The target was the bacterial S-adenosylmethionine decarboxylase proenzyme.

Target sequence: MRALGRHLLCEYHGCDRELLNRPEAIRTHLLAAVTKAGATPVQDMVHAFSPHGVTGVVVIEESHFSIHTWPEYGYAAVDLFTCGETVDPWIAFEHLSRELRAASHSVIEMRRGLLPAPDGKLPHKPVV

Starting minibinder sequence: GKRLKLVVPYKRVPRIEHDGVKIYFDDDTVEVEYDGKTRILDIANDKDVYLDENRNLLYLDLEL

Backbone model:
């Protein structure tokens, strides 16, 4: 089985509440996370909600990164969806944890698009 | 110590990180890293981990 993509579902808690409500700061940090992970940004958008909260999305050549913030709870939800061999979304996860000043986090990596091996080969189990 | 309890579709979830606990799954083992220490649990033989009837869900319940 081979996965087409890696999808990190990230939860950030105890973040800097003022920062979570600044759309330009969110945009800057999300784009930096894209670059640090080795991804190539294509297009981005940021929207500030009333009375608070920010959604940011970056389309990357390798899929997308997104964030939605709840400043009133110090919480951010992040999606890091990547494909290709040169992108490491866990680097982006760690970068955002530092820049948002998260006190704690939870993250799950999900394999997306599980398919049979390209040439019909099955994984062998080694190993003693 | 810290108690770790989870149920996960481990073949689709190769890695979790939560509250300083890092967990890695493959077909045969669960690796748990916490507080600079690493435990490797053999799914077939370890009492703290087991699979459901269809071998799709992994149950983990251990003291760190």
């Amino acid at each position: 089985m081979r996965a087409l993509g890696r999808h990190l579902l990230c939860e950030y808690h105890g973040c800097d509440r003022e920062l979570l409500n600044r759309p330009e700061a969110i945009r800057t940090h999300l784009l930096a996370a894209v670059t640090k992970a080795g991804a190539t940004p294509v297009q981005d958008m940021v929207h500030a909600f009333s009375p608070h909260g920010v959604t940011g999305v970056v389309v990357i050549e390798e899929s997308h990164f997104s964030i939605h913030t709840w400043p009133e709870y110090g919480y951010a939800a992040v999606d890091l969806f990547t494909c290709g061999e040169t992108v490491d979304p866990w680097i982006a996860f760690e970068h955002l944890s530092r820049e948002l000043r998260a006190a704690s986090h939870s993250v799950i990596e999900m394999r997306r698009g599980l398919l049979p091996a390209p040439d019909g080969k099955l994984p062998h189990k080694p190993v003693v | 110590g810290k108690r770790l309890k989870l149920v996960v579709p481990y073949k689709r979830v190769p890695r979790i990180e939560h509250d300083g606990v890092k967990i890695y799954f493959d077909d045969d083992t669960v690796e748990v890293e916490y507080d600079g220490k690493t435990r490797i649990l053999d799914i077939a033989n370890d009492k703290d981990v087991y699979l459901d009837e269809n071998r799709n869900l992994l149950y983990l319940d251990l003291e760190l």

All structures and changes in binding described here were predicted by computation, and none was confirmed by measurement.

## Round 1: Position 15

The complex formed with the binder bearing Arg15 to Glu was predicted to be looser than with the starting design. Arg15, in the binder's second strand, had rested against target Trp90 and shared a backbone hydrogen bond with target Glu109. The mutant could not be placed reliably, but a carboxylate so near Glu109 may have been repelled. The starting sequence remained the working design.

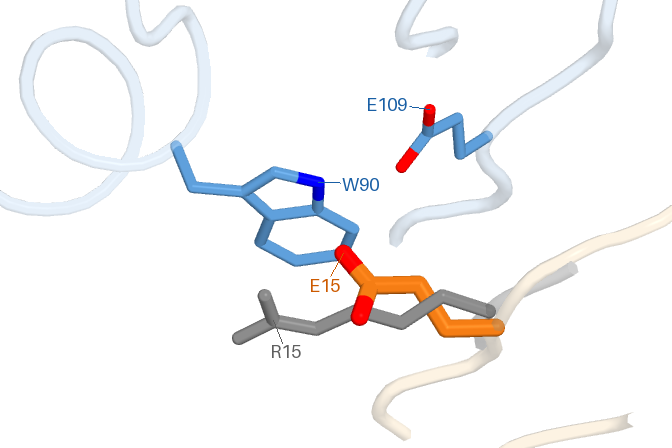
Arg15 to Glu is overlaid on the earlier pose, with the old side chain gray, the new one orange, and target Trp90 and Glu109 blue. In every panel, a dashed line is a polar contact in that particular model; only those that persist from model to model count as bonds in the text.

## Round 2: Positions 15 and 16

As a result of Arg15 to Asn and Ile16 to Trp, predicted affinity decreased. Binder Ile16 had lain against target Ile108, a pairing of two aliphatic side chains, and no dependable binding mode emerged for the mutant. Asparagine may have been too short to cover target Trp90, or tryptophan too bulky beside Ile108.

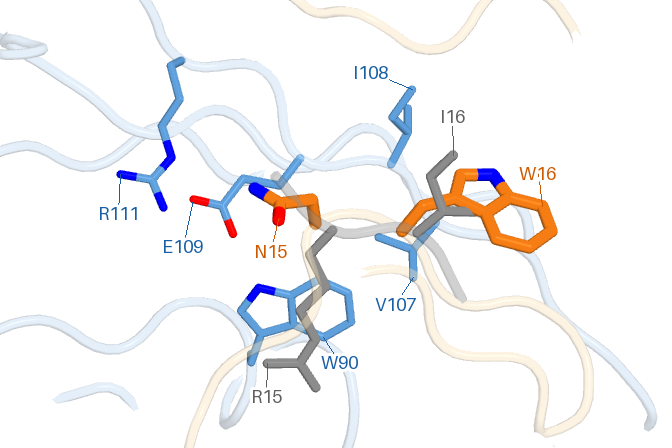
Arg15 to Asn and Ile16 to Trp are shown with target Trp90, Ile108 and Glu109.

## Round 3: Positions 12 and 28

With Arg12 to Glu and Asp28 to Ala in place, predicted binding stayed about level, and neither was kept. Binder Arg12, in a loop, had touched target Met110 and Leu114. Glutamate lost Leu114 but retained Met110 and the backbone hydrogen bond with target Arg111. Binder position 28 had no steady contact in either form. Position 12 apparently did not require a positive charge.

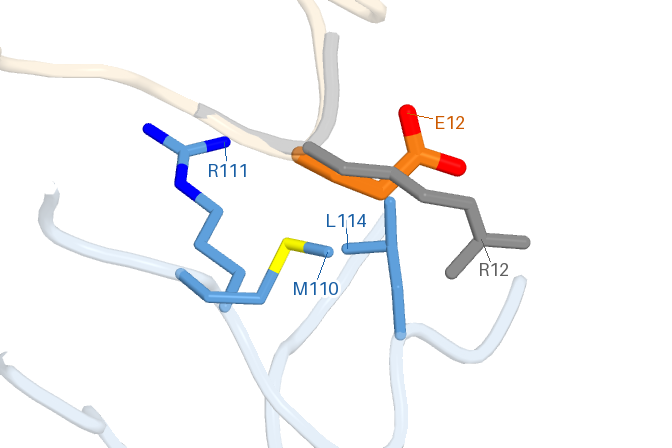
Arg12 to Glu is shown with target Met110, Arg111 and Leu114.

## Round 4: Positions 15 and 28

The computed binding outcome for Arg15 to Met and Asp28 to Glu, against the working design, was a loss, and the mutant's placement was uncertain. Since binder Asp28 had no lasting contact with the target, position 15 was the likelier cause. A long, neutral chain may not have replaced arginine, whose flat, charged end can stack on a ring like that of target Trp90.

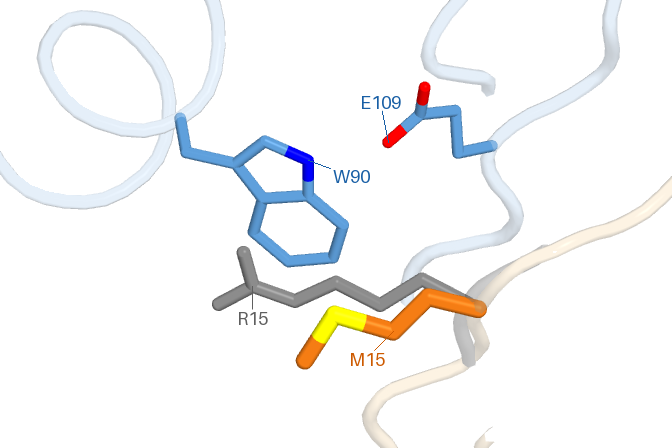
Arg15 to Met is shown with target Trp90 and Glu109.

## Round 5: Positions 12 and 15

The binder bearing Arg12 to Leu and Arg15 to Asp was expected to form a looser complex than the working design. Its contacts could not be assigned. Leucine was chemically a reasonable partner for target Met110 and Leu114, so suspicion fell on aspartate, which again put an acid near target Glu109.

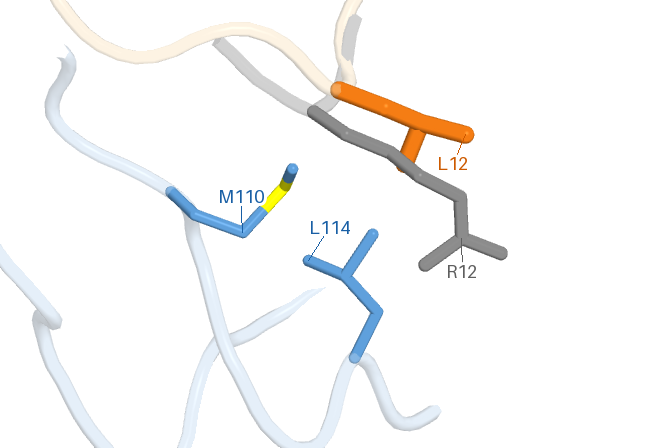
Arg12 to Leu is overlaid on the earlier pose with target Met110 and Leu114.

## Round 6: Positions 13 and 15

As a result of Val13 to Arg and Arg15 to Lys, modelled affinity decreased, and no convincing pose was found. Binder Val13 had sat against target Ile108 and Met110, a nonpolar surface probably ill suited to arginine. Lysine preserved the charge at position 15 but not the flat guanidinium group. Either mutation could have been responsible.

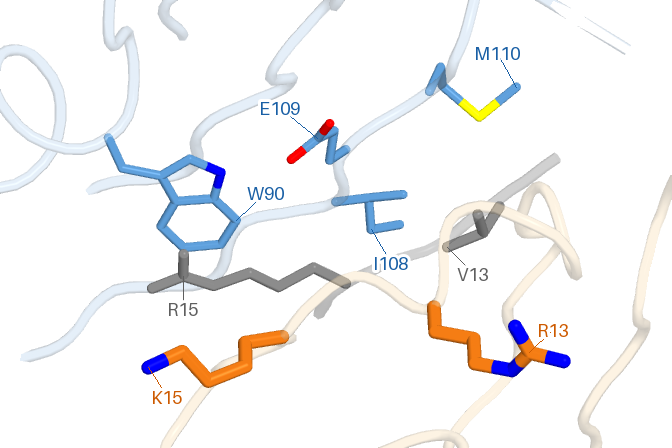
Val13 to Arg and Arg15 to Lys are shown with target Trp90, Ile108, Glu109 and Met110.

## Round 7: Positions 13 and 16

With Val13 to Phe and Ile16 to Trp in place, predicted binding fell. Both original binder residues had leaned on target Ile108, and two aromatic rings may have crowded it, although the mutant's structure was too uncertain to show this. Added hydrophobic bulk did not help here.

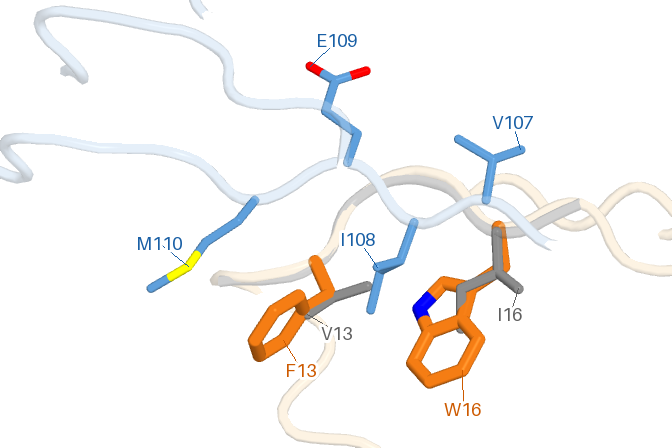
Val13 to Phe and Ile16 to Trp are shown with target Val107 through Met110.

## Round 8: Positions 11 and 12

The predicted binding outcome for Lys11 to Gly and Arg12 to Tyr, relative to the working design, was a gain. Binder Lys11 had only grazed target Arg111, whereas Gly11 hydrogen-bonded to it through the backbone. Tyr12 kept the contacts with target Met110 and Leu114 and the backbone bond with Arg111, though binder Val13 lost touch with Met110.

Glycine's flexibility may have let the loop turn toward Arg111, and an aromatic ring may have suited the two nonpolar side chains. Neither mutation was tested alone, and both entered the working design.

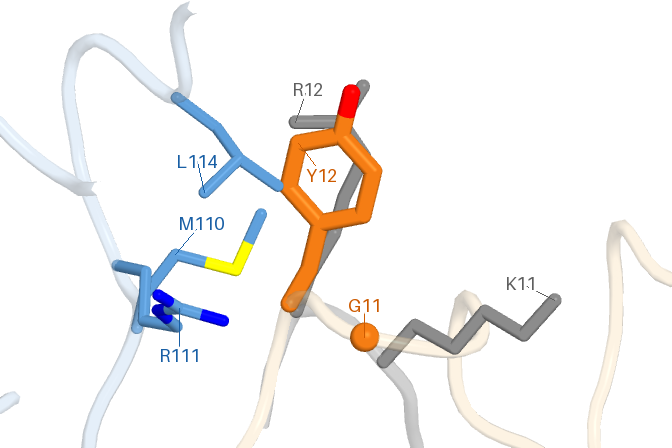
Lys11 to Gly and Arg12 to Tyr are shown with target Met110, Arg111 and Leu114.

## Round 9: Positions 15 and 16

The complex with the binder bearing Arg15 to Glu and Ile16 to Val was predicted to be far looser than with the new working design, and its geometry was unresolved. Glutamate had already been unfavorable alone. Valine, one carbon smaller than isoleucine, may also have covered less of target Ile108.

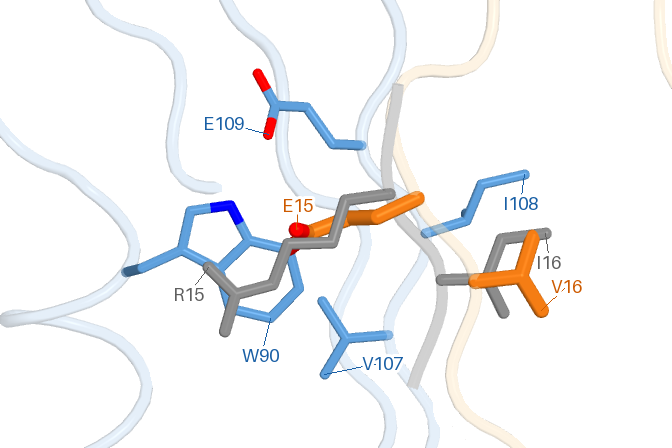
Arg15 to Glu and Ile16 to Val are overlaid on the earlier pose with target Trp90, Ile108 and Glu109.

## Round 10: Positions 15 and 16

As a result of Arg15 to Val and Ile16 to Glu, computed affinity decreased. Val15 still met target Trp90 and the backbone of Glu109, and Glu16 still lay against target Ile108. Binder Glu17 gained contact with target His105, and binder Asp19 with target Ser104 and His105, while binder Tyr12 left target Met110. Keeping the same partners was evidently insufficient: valine probably offered Trp90 less than arginine had, and glutamate set a charge against a hydrocarbon.

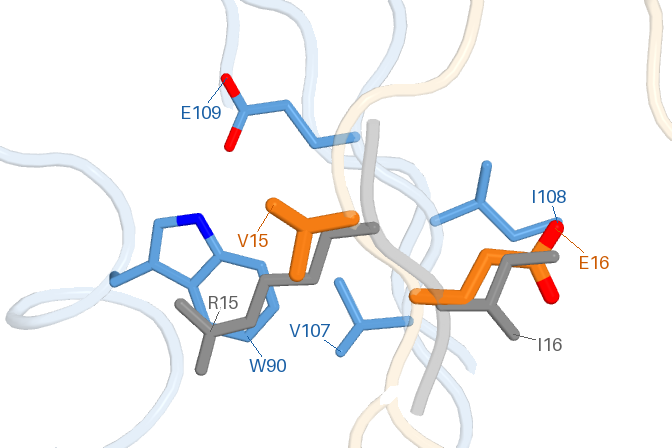
Arg15 to Val and Ile16 to Glu are shown with target Trp90, Ile108 and Glu109.

## Round 11: Positions 11 and 12

With Gly11 to Ser and Tyr12 to Phe in place, modelled binding fell. Both residues kept their hydrogen bonds to target Arg111, so that bonding did not require glycine. Phe12 touched target Leu114 but no longer Met110, and binder Glu17 came close to the like charge of target Glu94. Either the lost packing or the repulsion could have contributed.

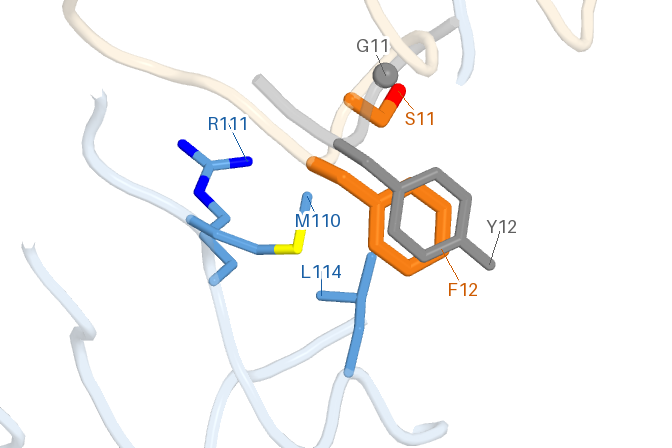
Gly11 to Ser and Tyr12 to Phe are shown with target Met110, Arg111 and Leu114.

## Round 12: Positions 9 and 12

For Pro9 to Ala and Tyr12 to Phe, the expected binding outcome against the working design was a loss. Pro9, in the binder's first strand, had brushed target Met110, and alanine made no steady contact. Phe12 again kept target Leu114 and Arg111 but lost Met110. Two losses sharing phenylalanine suggested that tyrosine's hydroxyl mattered, although no hydrogen bond from it to the target was seen and each round carried a second mutation.

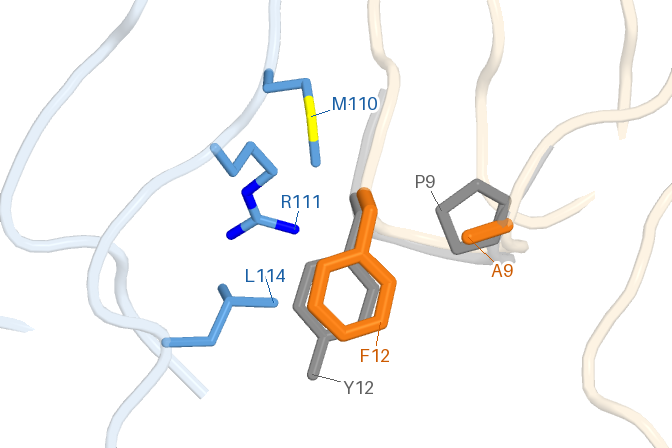
Pro9 to Ala and Tyr12 to Phe are shown with target Met110, Arg111 and Leu114.

## Round 13: Positions 15 and 18

The binder bearing Arg15 to Val and His18 to Phe was predicted to form a much looser complex than the working design, with no trustworthy pose. Binder His18 had touched and hydrogen-bonded to target Ser106, and phenylalanine had no polar atom to continue that bond. Because Val15 had been compatible with a defined pose in round 10, the histidine's removal plausibly added to the damage.

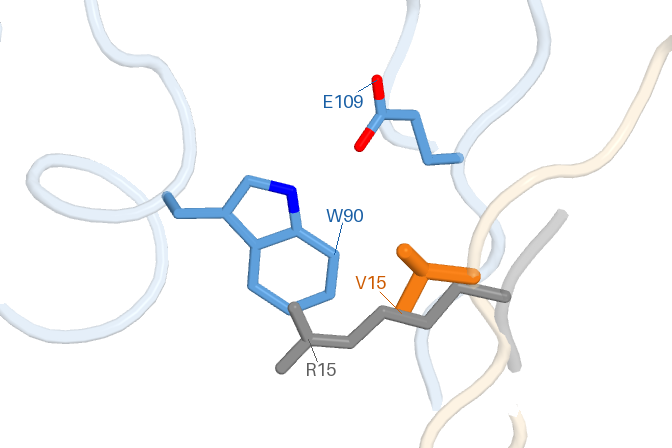
Arg15 to Val is shown with target Trp90 and Glu109.

## Round 14: Position 14

As a result of Pro14 to Ala, predicted affinity increased greatly. Proline, at the start of the binder's second strand, had packed against target Glu109 and Arg111. Alanine kept both contacts and added a hydrogen bond between its backbone and that of Glu109. Proline has no amide hydrogen to donate, so replacing it probably allowed the binder and target strands to pair more fully.

Nearby contacts shifted as well. The backbones of binder Val13 and Phe25 gained hydrogen bonds to target Arg111, Val13 traded target Ile108 for Met110, and binder Tyr12 gave up Met110, which was thus not indispensable as its partner. Ala14 joined the working design.

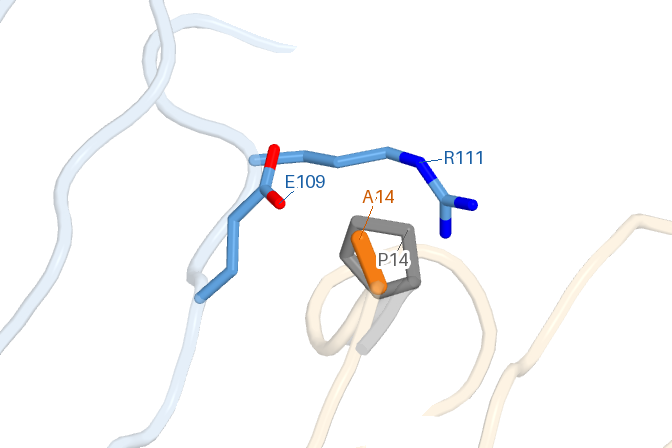
Pro14 to Ala is shown with target Glu109 and Arg111.

## Round 15: Position 18

With His18 to Leu in place, computed binding fell. Leucine only skimmed target Ser106, to which histidine had hydrogen-bonded, and binder Glu17 lost its hydrogen bond to target His105. Together with round 13, this suggested that this end of the strand needed a polar side chain facing the serine.

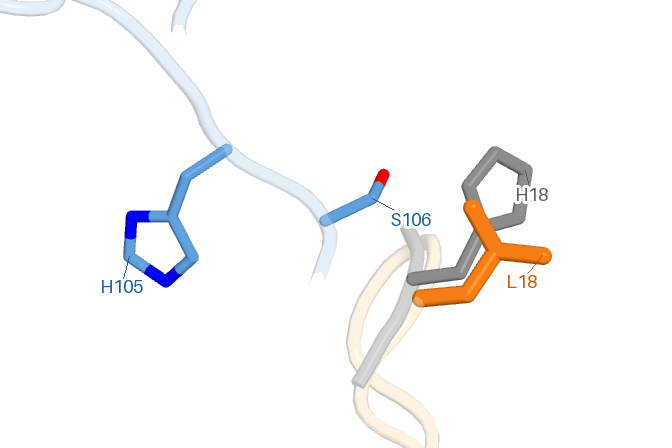
His18 to Leu is shown with target His105 and Ser106.

## Round 16: Position 12

The predicted binding outcome for Tyr12 to Ile, compared with the working design, was a large loss. Tyrosine had rested on target Leu114 and paired with the backbone of target Arg111, whereas the mutant had no well-defined pose. Arginine, glutamate and phenylalanine had all supported that backbone bond in earlier designs, so isoleucine's branching next to the backbone may have disturbed the loop.

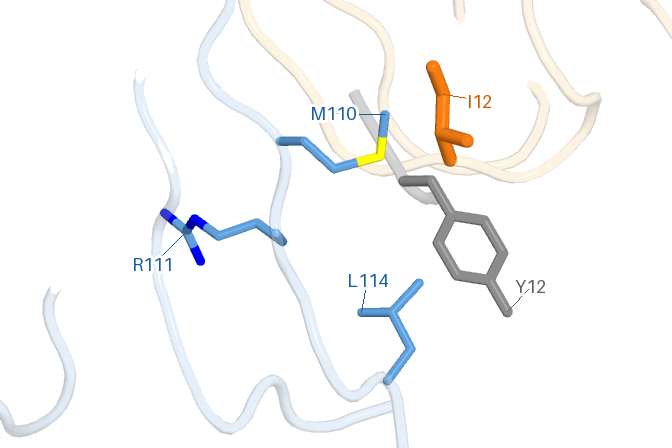
Tyr12 to Ile is shown with target Met110, Arg111 and Leu114.

## Round 17: Position 54

The complex with the binder bearing Asn54 to Asp was predicted to be about as tight as with the working design. Neither residue at this loop position steadily touched the target, consistent with the added charge having little effect. The mutation was not kept.

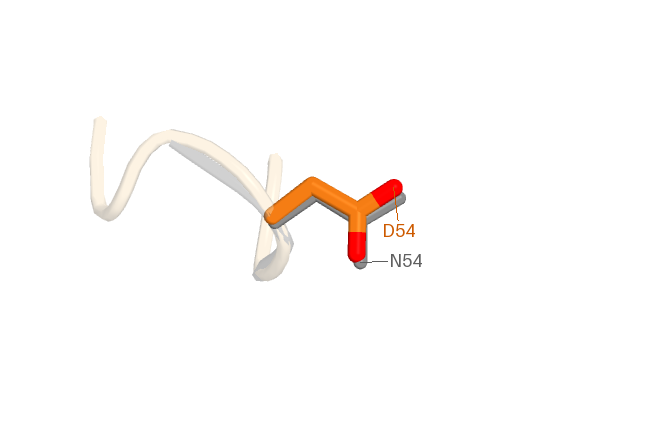
Asn54 to Asp is shown with the old binder overlaid on the new pose and no target residue close enough to draw.

## Round 18: Positions 23 and 44

As a result of Ile23 to Thr and Ala44 to Lys, predicted affinity increased, and both were kept. Position 23 lay in the binder's third strand and position 44 in a loop. Neither made steady contact with the target before or after, so the contacts did not explain the gain, and neither mutation could be credited alone.

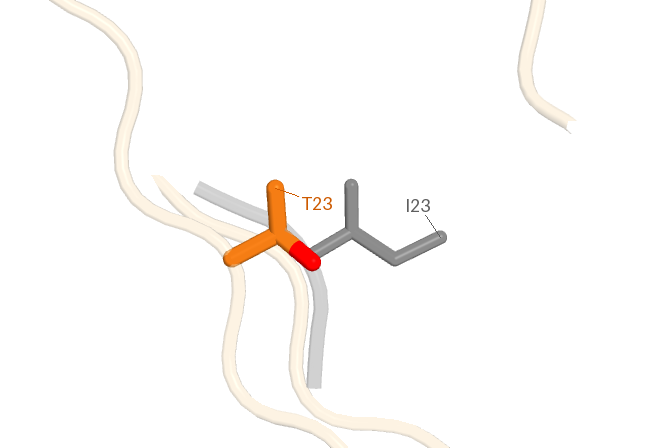
Ile23 to Thr is shown with no target residue close enough to draw.

## The final design

The best design carried Lys11 to Gly, Arg12 to Tyr, Pro14 to Ala, Ile23 to Thr and Ala44 to Lys. It had a confidently modelled interface and was predicted to bind far better than the starting design.

Final sequence: GKRLKLVVPYGYVARIEHDGVKTYFDDDTVEVEYDGKTRILDIKNDKDVYLDENRNLLYLDLEL

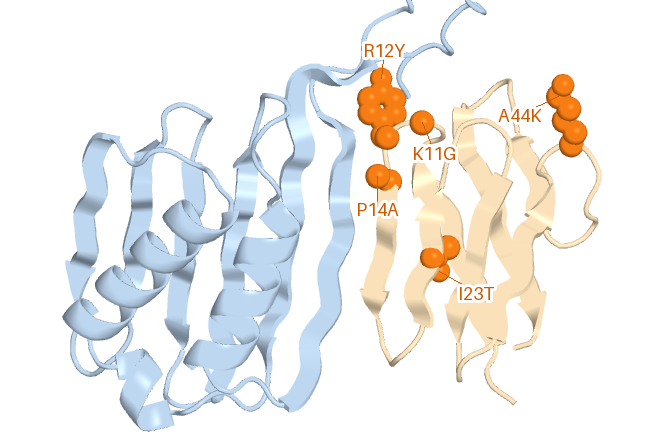
The final complex is shown with the target pale blue, the binder pale orange and the side chains that differ from the start as orange spheres.

The predictions favored a binder whose residues 11 to 18 ran alongside the target strand from His105 to Arg111, with backbone groups free to hydrogen-bond to target Val107, Glu109 and Arg111. The clearest gain came from alanine in place of proline at binder position 14. In the preceding loop, they favored Gly11 together with Tyr12, whose side chain met target Leu114, and the compact, nonpolar Val13 against target Met110. Along the binder strand, they favored Arg15 against target Trp90, the aliphatic Ile16 against target Ile108, and the polar His18 at target Ser106. Binder Glu17, which met target Trp90 and His105, and binder Phe25, whose backbone bonded to target Arg111, were never varied.

Single mutations argued against an acid at binder position 15, isoleucine at 12 and leucine at 18. Paired mutations argued, less directly, against every other replacement tried for Arg15, phenylalanine at 12 or 18, and bulky or charged side chains at 13 and 16.